# Mutating a minibinder against a dienelactone hydrolase family protein

A loop tyrosine marks the binding site on this target, a dienelactone hydrolase family protein from Actinomycetes. The site also includes an alanine-rich strand and one face of a helix.

Target sequence, possibly a single domain: MPNIIDVVTTPDGTCTVHLFTPDGPESQVPWPAVVMYPDAGGVRDTFEQMAAKLAGFGYAVLLPDVYYRTADWAPFDMATVFSDPKERGRLFSMIGSVTPDRMAADAGAFFDYLAARPEVAGERFGVCGYCMGGRTSLMVAGRLPDRVAAAAS

Starting minibinder, 93 residues: GEELVVDDDDDYDVVSVDLESKKPRVYVTGVVDSGDSHIVVVSVSSDDDDDDDDFNVTVTFIFNNNGKISESDLRFLEHILPLYLEHEGFDLS

Predicted starting complex, target first:
């Protein structure tokens, strides 16, 4: 399963994204595409695995680093983050950066990126997410209904 | 056992329809159709016996369709739901 690391230019800067594509060798393009939003812990192995599984069903899956406005942010240990005051403070600072206005603007850029790829089908895409990412996906679907065919929370 | 029941309401609205299964089961929360923009909200809940909703997985689907859930929308739901349930620790195999 390809894990392509790319960059999407947004109104606020340059967002690192992971693009997961179906395993099928060439026969099934163009693919429907989905943007997958991570939970408060951000992009990490758990979400890369979920994105890869979804891609295995025939989707191009874009997993964005929604925390890109914080340069070089260190991964969180989600098992301990709420019991360590320093890490909890850092997590809430990161959560505060993902406002609805910012996520809606970023989503527009993500959809433009997907629409520009020849292997991606259509002009309307799926969104999905878990916890914080689920709320983001619903908000994006509501704010950009002409860009979102389906959303999951 | 899975059954999808869709209610084509005229506003953003969530209507829960439970398939009444005892195992990790899916039930659909209703459908909202709003103006020229057709938004279908599908809430997928899996409930267990203890009434504690910390095991409940509510997956809300919005399908921006022209008042109907298409086959591709259903495939999206069918592909997404197991990923969310496995993430919560459900065994779906």
């Amino acid at each position: 399963m390809p894990n392509i690391i790319d960059v999407v230019t947004t109104p606020d800067g340059t967002c690192t994204v992971h693009l997961f594509t179906p395993d099928g060798p060439e026969s099934q393009v163009p693919w429907p595409a989905v943007v997958m939003y991570p939970d408060a812990g951000g992009v990490r192995d758990t979400f890369e695995q979920m994105a890869a599984k979804l891609a295995g069903f025939g989707y191009a899956v874009l997993l964005p680093d929604v925390y890109y406005r914080t340069a070089d942010w260190a991964p969180f240990d989600m098992a301990t983050v709420f019991s360590d005051p320093k890490e909890r403070g850092r997590l809430f600072s990161m959560i505060g950066s993902v406002t609805p206005d910012r996520m809606a603007a970023d989503a527009g850029a993500f959809f433009d990126y997907l629409a520009a790829r020849p292997e991606v089908a259509g002009e309307r895409f799926g969104v999905c997410g878990y916890c914080m990412g689920g709320r983001t996906s619903l908000m994006v679907a509501g704010r950009l209904p002409d860009r979102v065919a389906a959303a999951a929370s | 056992g899975e059954e999808l029941v869709v209610d084509d309401d005229d506003d953003y609205d969530v209507v829960s329809v439970d398939l009444e299964s005892k195992k990790p089961r899916v039930y659909v929360t209703g459908v909202v159709d709003s103006g020229d923009s057709h938004i279908v909200v599908v809430s997928v809940s899996s409930d267990d016996d203890d009434d504690d909703d910390d095991f409940n997985v509510t997956v809300t689907f919005i399908f921006n369709n022209n008042g109907k859930i298409s086959e591709s929308d259903l495939r999206f739901l069918e592909h997404i739901l197991p990923l969310y349930l496995e993430h919560e620790g459900f065994d779906l195999s």

All structures and binding effects here, however plausible, are computed rather than measured.

Initially, binder residues 60–64 run alongside target residues 149–153, pairing through backbone hydrogen bonds. The binder helix sets Phe76 and Ile80 against largely nonpolar surface, while its Tyr84, His87 and Glu88 meet that tyrosine, target Tyr130. Each step mutates the best design so far, and residues belong to the binder unless assigned to the target.

## Step 1: Ile62→Pro + His79→Tyr + Glu86→Trp

For these mutations, predicted binding is lower, and the starting design stays. Ile62 pairs with target Ala151, His79 hydrogen-bonds to target Tyr59, and Glu86 forms a salt bridge with target Lys53. The variant cannot be placed reliably. Proline lacks a backbone NH for strand pairing and tryptophan has no charge, so either could contribute.

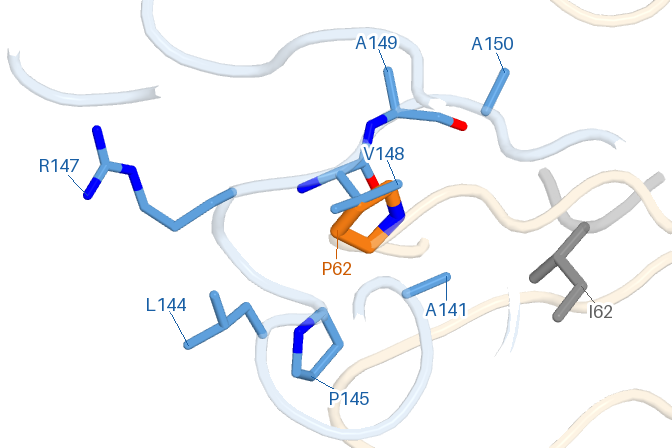
Ile62→Pro laid onto the earlier pose, with the old side chain gray, the new one orange, and target residues including Ala141 and Ala150 blue. Here and below, any dashes link polar atoms that lie close in one sampled model; the text counts only contacts that most of the models share.

## Step 2: Thr60→Leu + Asn64→Tyr + Phe76→Val

Against the best design so far, this trio is modelled as weaker and is dropped. Thr60 pairs with target Ser153, Asn64 hydrogen-bonds to target Arg124, Val148 and Ala149, and Phe76 nestles among target Val34, Tyr59 and Ala150–Ala152. No dependable complex emerges; tyrosine may crowd the loop, or valine may underfill the pocket.

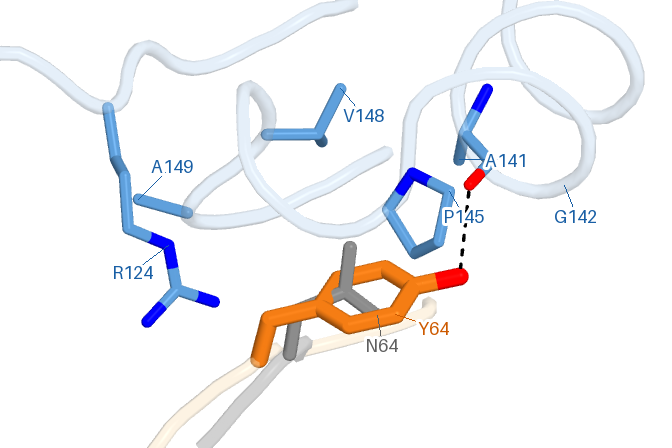
Asn64→Tyr near target Arg124, Val148 and Ala149.

## Step 3: Tyr84→Glu

Tyr84→Glu is predicted to benefit binding and is carried forward. Glutamate still touches target Tyr130 but gives up hydrogen bonds to the backbone of target Gly129 and Ala152, and Glu88 loses its hold on target Tyr130. In exchange, His87 bonds to target Asp39 and Thr60 adds a bond to target Ser153. Removing the bulky ring may let the neighboring residues settle better.

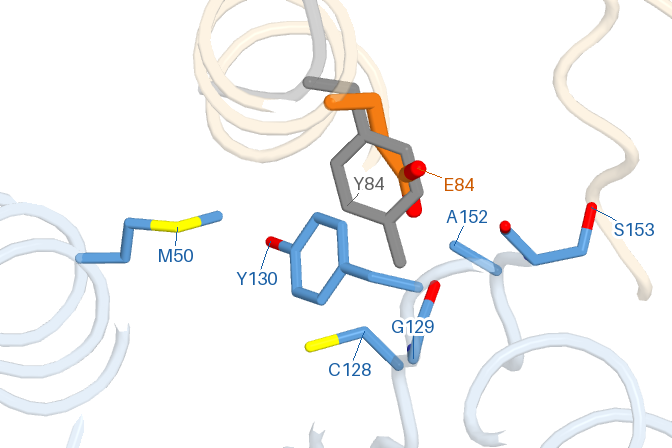
Tyr84→Glu beside target Gly129, Tyr130 and Ser153.

## Step 4: Phe61→Ile + Arg75→Ser + Leu83→Phe

For this combination, computed binding is far lower, so it is discarded. Beforehand, Phe61 rests on target Ala152, Arg75 grazes target Tyr59, and Leu83 lies against target Lys53 and Leu54. With strand and helix altered together and no credible placement afterward, the cause remains open.

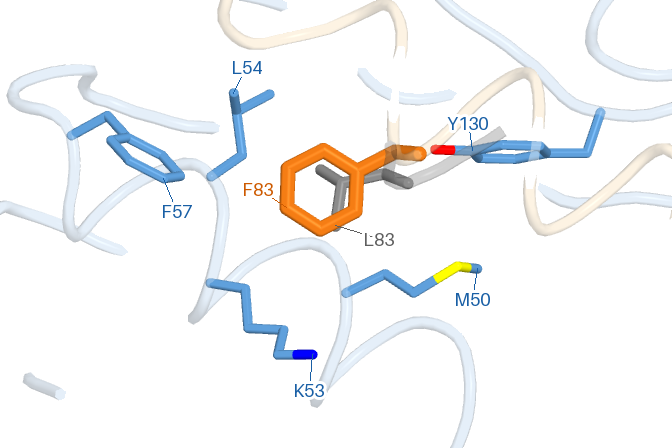
Leu83→Phe among target Met50, Lys53, Leu54 and Phe57.

## Step 5: Glu2→Ala + Ile62→Leu + Glu84→Lys

Compared with the best design so far, this variant is predicted to be stronger, and all three mutations are kept. Lys84 retains contact with target Tyr130 and hydrogen-bonds to the backbone of target Gly129 and Ser153, although His87 loses target Asp39 and Phe47. Leu62 preserves strand pairing but leaves target Leu138, and position 2 makes no lasting contact. Lysine's long reach and amino group suit backbone carbonyls, but its contribution is not isolated.

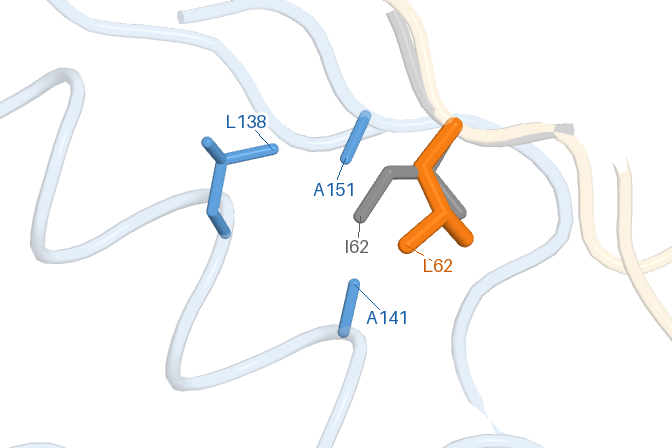
Ile62→Leu near target Leu138, Ala141 and Ala151.

## Step 6: Phe61→Met + Phe63→Met + Glu86→Lys

These mutations are expected to be highly detrimental to binding and are rejected. The two strand phenylalanines cover target Ala152 and Ala150, while Glu86 pairs with target Lys53. The new arrangement is uncertain, but flexible methionines may cover the alanines less well, and Lys86 would bring like charges together.

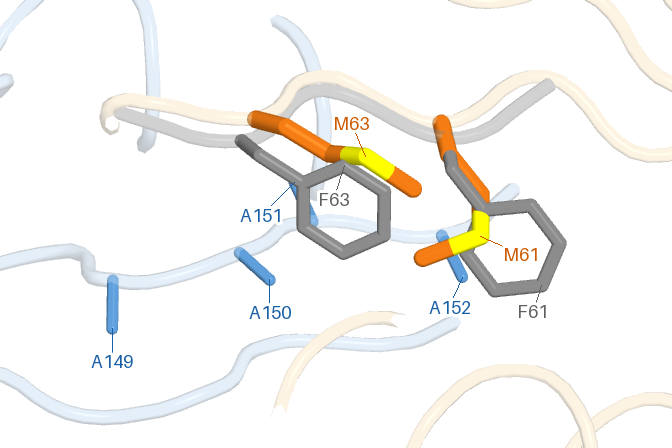
Phe61→Met + Phe63→Met along target Ala149–Ala152.

## Step 7: Leu62→Ile

For Leu62→Ile, predicted binding is steady, and leucine stays. Isoleucine keeps the backbone bond to target Ala151 and regains target Leu138, while Leu83 picks up target Met50. Either aliphatic side chain seems adequate, which suggests that the gain in step 5 arises from the other mutations.

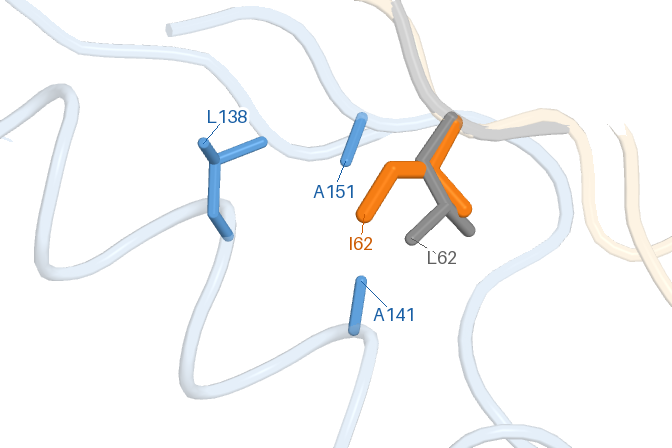
Leu62→Ile beside target Leu138, Ala141 and Ala151.

## Step 8: Asp47→Leu

Asp47→Leu is modelled as equivalent to the best design so far and is not retained. Neither side chain at this loop position engages the target consistently, which probably explains why removing the charge matters little.

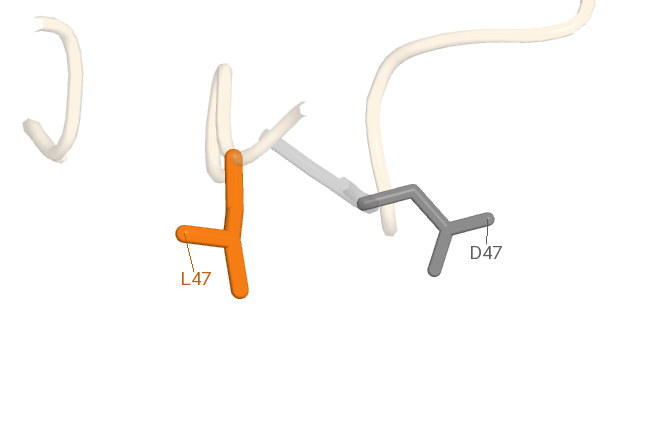
Asp47→Leu, with the old binder laid onto the new pose and no target residue close enough to draw.

## Step 9: Leu62→Asn + Asn64→Ser + Phe76→Gln

This set is predicted to harm binding severely and is dropped. It alters the strand at target Ala151, the loop at target Val148 and Ala149, and the ring against target Val34 and Tyr59, leaving no trustworthy complex. Burying polar glutamine in a nonpolar pocket is one plausible cost.

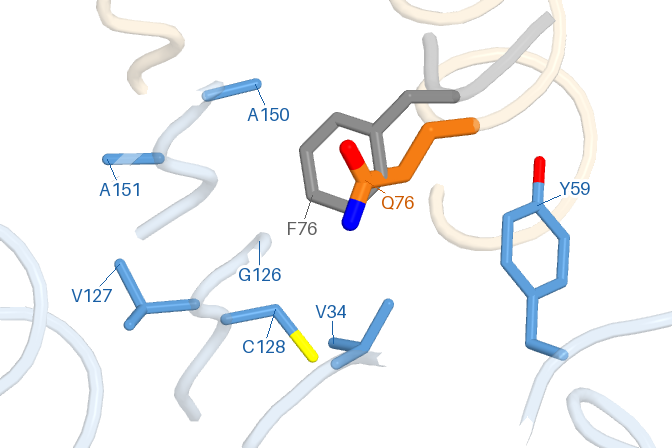
Phe76→Gln among target Val34, Tyr59 and Ala150.

## Step 10: Glu86→Asp

For Glu86→Asp, computed binding is far lower, so glutamate remains. Glu86 reaches from the helix to form its salt bridge with target Lys53, whereas the variant has no well-defined placement. Charge alone appears insufficient: aspartate is one methylene shorter and may fall short of the lysine, and it is also less favorable in helices.

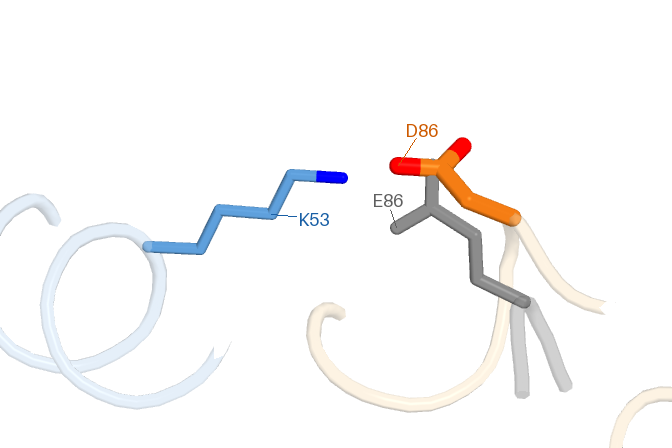
Glu86→Asp laid onto the earlier pose, with target Lys53.

## Step 11: Asn66→Pro + Lys84→Glu + His87→Gln

Against the best design so far, this combination is predicted to be weaker and is set aside. Gln87 touches target Met50 and Tyr130 as histidine does, and loop position 66 has no stable contact, though nearby Asn64 loses its packing against target Ala149. Glu84 still meets target Tyr130 but cannot donate lysine's hydrogen bonds to target Gly129 and Ser153, a possible source of the decline.

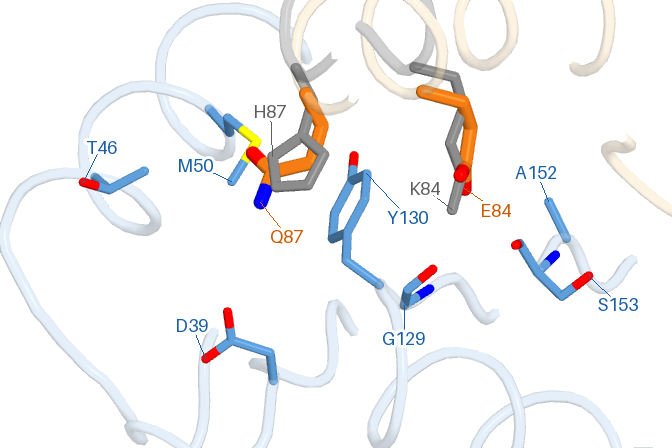
Lys84→Glu + His87→Gln near target Met50, Gly129, Tyr130 and Ser153.

## Step 12: Leu62→Tyr + Phe76→Leu + His87→Met

These mutations are expected to be strongly detrimental to binding and are not kept. The original residues meet target Ala151, the pocket at target Val34, and target Met50 and Tyr130, respectively. Their replacements cannot be located with confidence. Tyrosine may be too large for its strand position, or leucine a poor substitute for the flat ring.

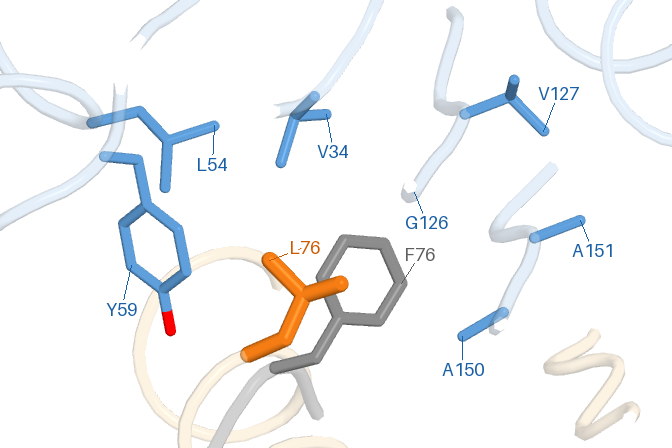
Phe76→Leu among target Val34, Leu54 and Tyr59.

## Step 13: His87→Leu

For His87→Leu, modelled binding holds steady, and histidine stays. Leucine lies against the same target residues, Met50 and Tyr130, although Lys84 no longer leans on that tyrosine. This helix position seems to provide packing that does not require an imidazole ring.

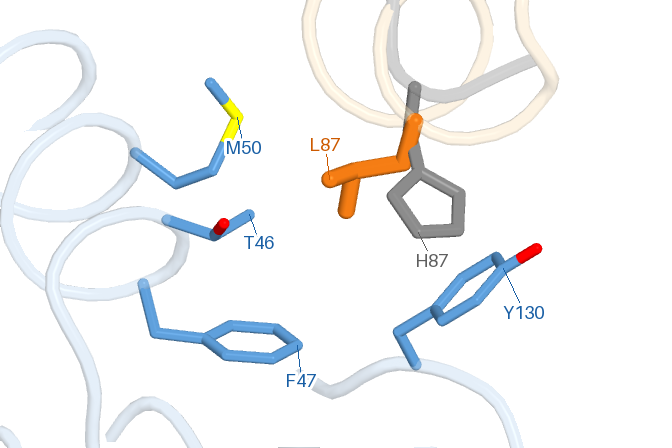
His87→Leu near target Thr46, Phe47, Met50 and Tyr130.

## Step 14: Leu62→Asn

Leu62→Asn is computed to be weaker than the best design so far and is rejected. The backbone bond to target Ala151 survives, but Asn64 loses target Pro145 and Phe76 loses target Ala151. A polar residue less suited to strands may loosen its surroundings. The decline is milder than in step 9, suggesting that the other mutations there add to the damage.

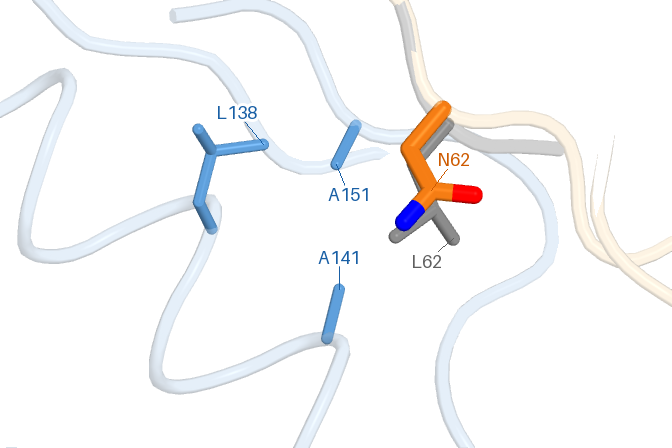
Leu62→Asn beside target Leu138, Ala141 and Ala151.

## Step 15: His38→Lys + Asp53→Pro + Pro82→Ile

This trio is predicted to benefit binding and is carried forward. Binder positions 38 and 53 have no persistent target contact before or after. Unlike proline, Ile82 settles against target Phe57, and Leu83 now reaches target Met50. Added nonpolar contact and a more regular helix could explain the gain, although the other two mutations may contribute.

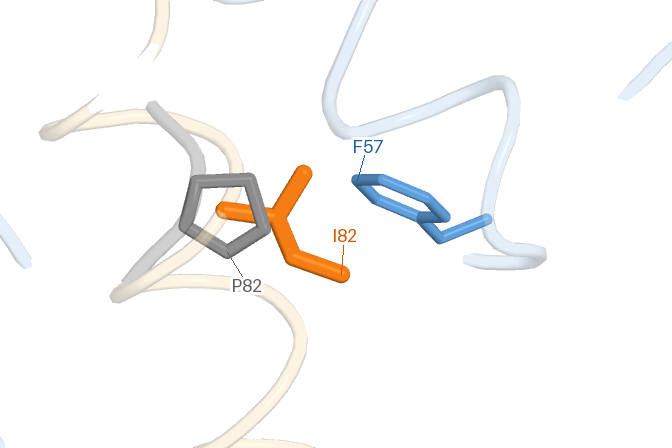
Pro82→Ile next to target Phe57.

## Step 16: Asn64→Gly + Phe76→Gln + His79→Met

For these mutations, predicted binding is far lower, and none is kept. Asn64 secures the loop to target Val148 and Ala149, Phe76 and His79 both engage target Tyr59, and His79 also touches target Phe57. No reliable complex remains, perhaps because both rings are lost as the loop becomes more flexible.

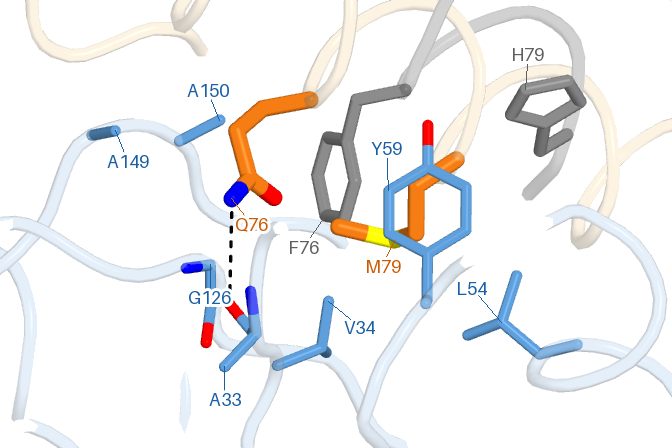
Phe76→Gln + His79→Met near target Val34, Leu54 and Tyr59.

## Step 17: Lys84→Gln

Against the best design so far, Lys84→Gln is modelled as far weaker, so lysine stays. Glutamine only brushes target Tyr130 and lacks the bonds to target Gly129 and Ser153. Thr60 also loses a bond to target Ser153, and Phor76's backbone loses its bond to target Tyr59. Lysine's reach and charge probably help, but the contacts do not fully explain why glutamine fares so poorly when similarly sized glutamate improves on tyrosine.

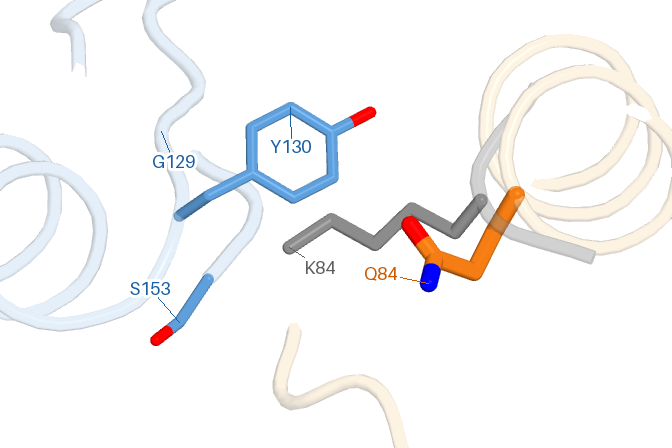
Lys84→Gln beside target Gly129, Tyr130 and Ser153.

## Step 18: Ser93→Asn

Ser93→Asn is expected to be neutral for binding and is not adopted. It exchanges one small polar residue for another at the binder's C-terminus, where neither maintains contact with the target.

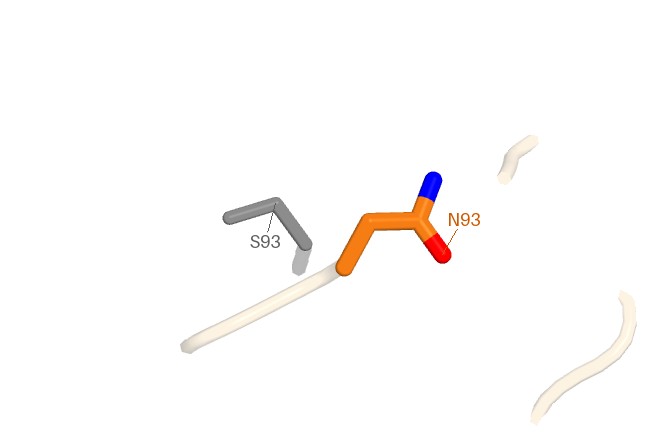
Ser93→Asn, with no target residue close enough to draw.

## The final design and what the target wants

The best design overall comes from step 15 and is predicted to bind far better than the start. It carries Glu2→Ala + His38→Lys + Asp53→Pro + Ile62→Leu + Pro82→Ile + Tyr84→Lys.

Final sequence: GAELVVDDDDDYDVVSVDLESKKPRVYVTGVVDSGDSKIVVVSVSSDDDDDDPDFNVTVTFLFNNNGKISESDLRFLEHILILKLEHEGFDLS

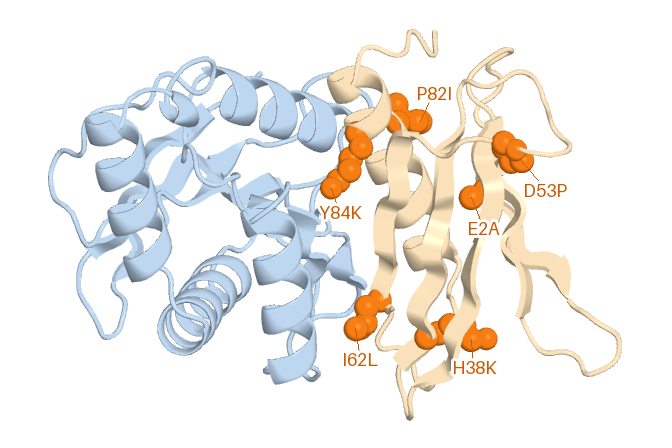
The final complex, with the target pale blue, the binder pale orange and side chains that differ from the start as orange spheres.

The predictions favor a strand paired with target residues 149–153, with leucine or isoleucine at binder position 62. On the helix, they favor Lys84 bonding to the target backbone beside target Tyr130, Glu86 reaching target Lys53, and histidine or leucine at position 87. Ile82 against target Phe57 appears useful, though it is never tested alone.

Phe61, Phe63, Asn64, Phe76, His79 and Leu83 also carry the modelled interface, through nonpolar packing and the hydrogen bonds of Asn64 and His79. Every variant that alters them fares worse, but always with several mutations at once, so keeping them is a cautious inference. The clearest things to avoid are asparagine at 62, glutamine at 84 and aspartate at 86, each of which lowers predicted binding on its own.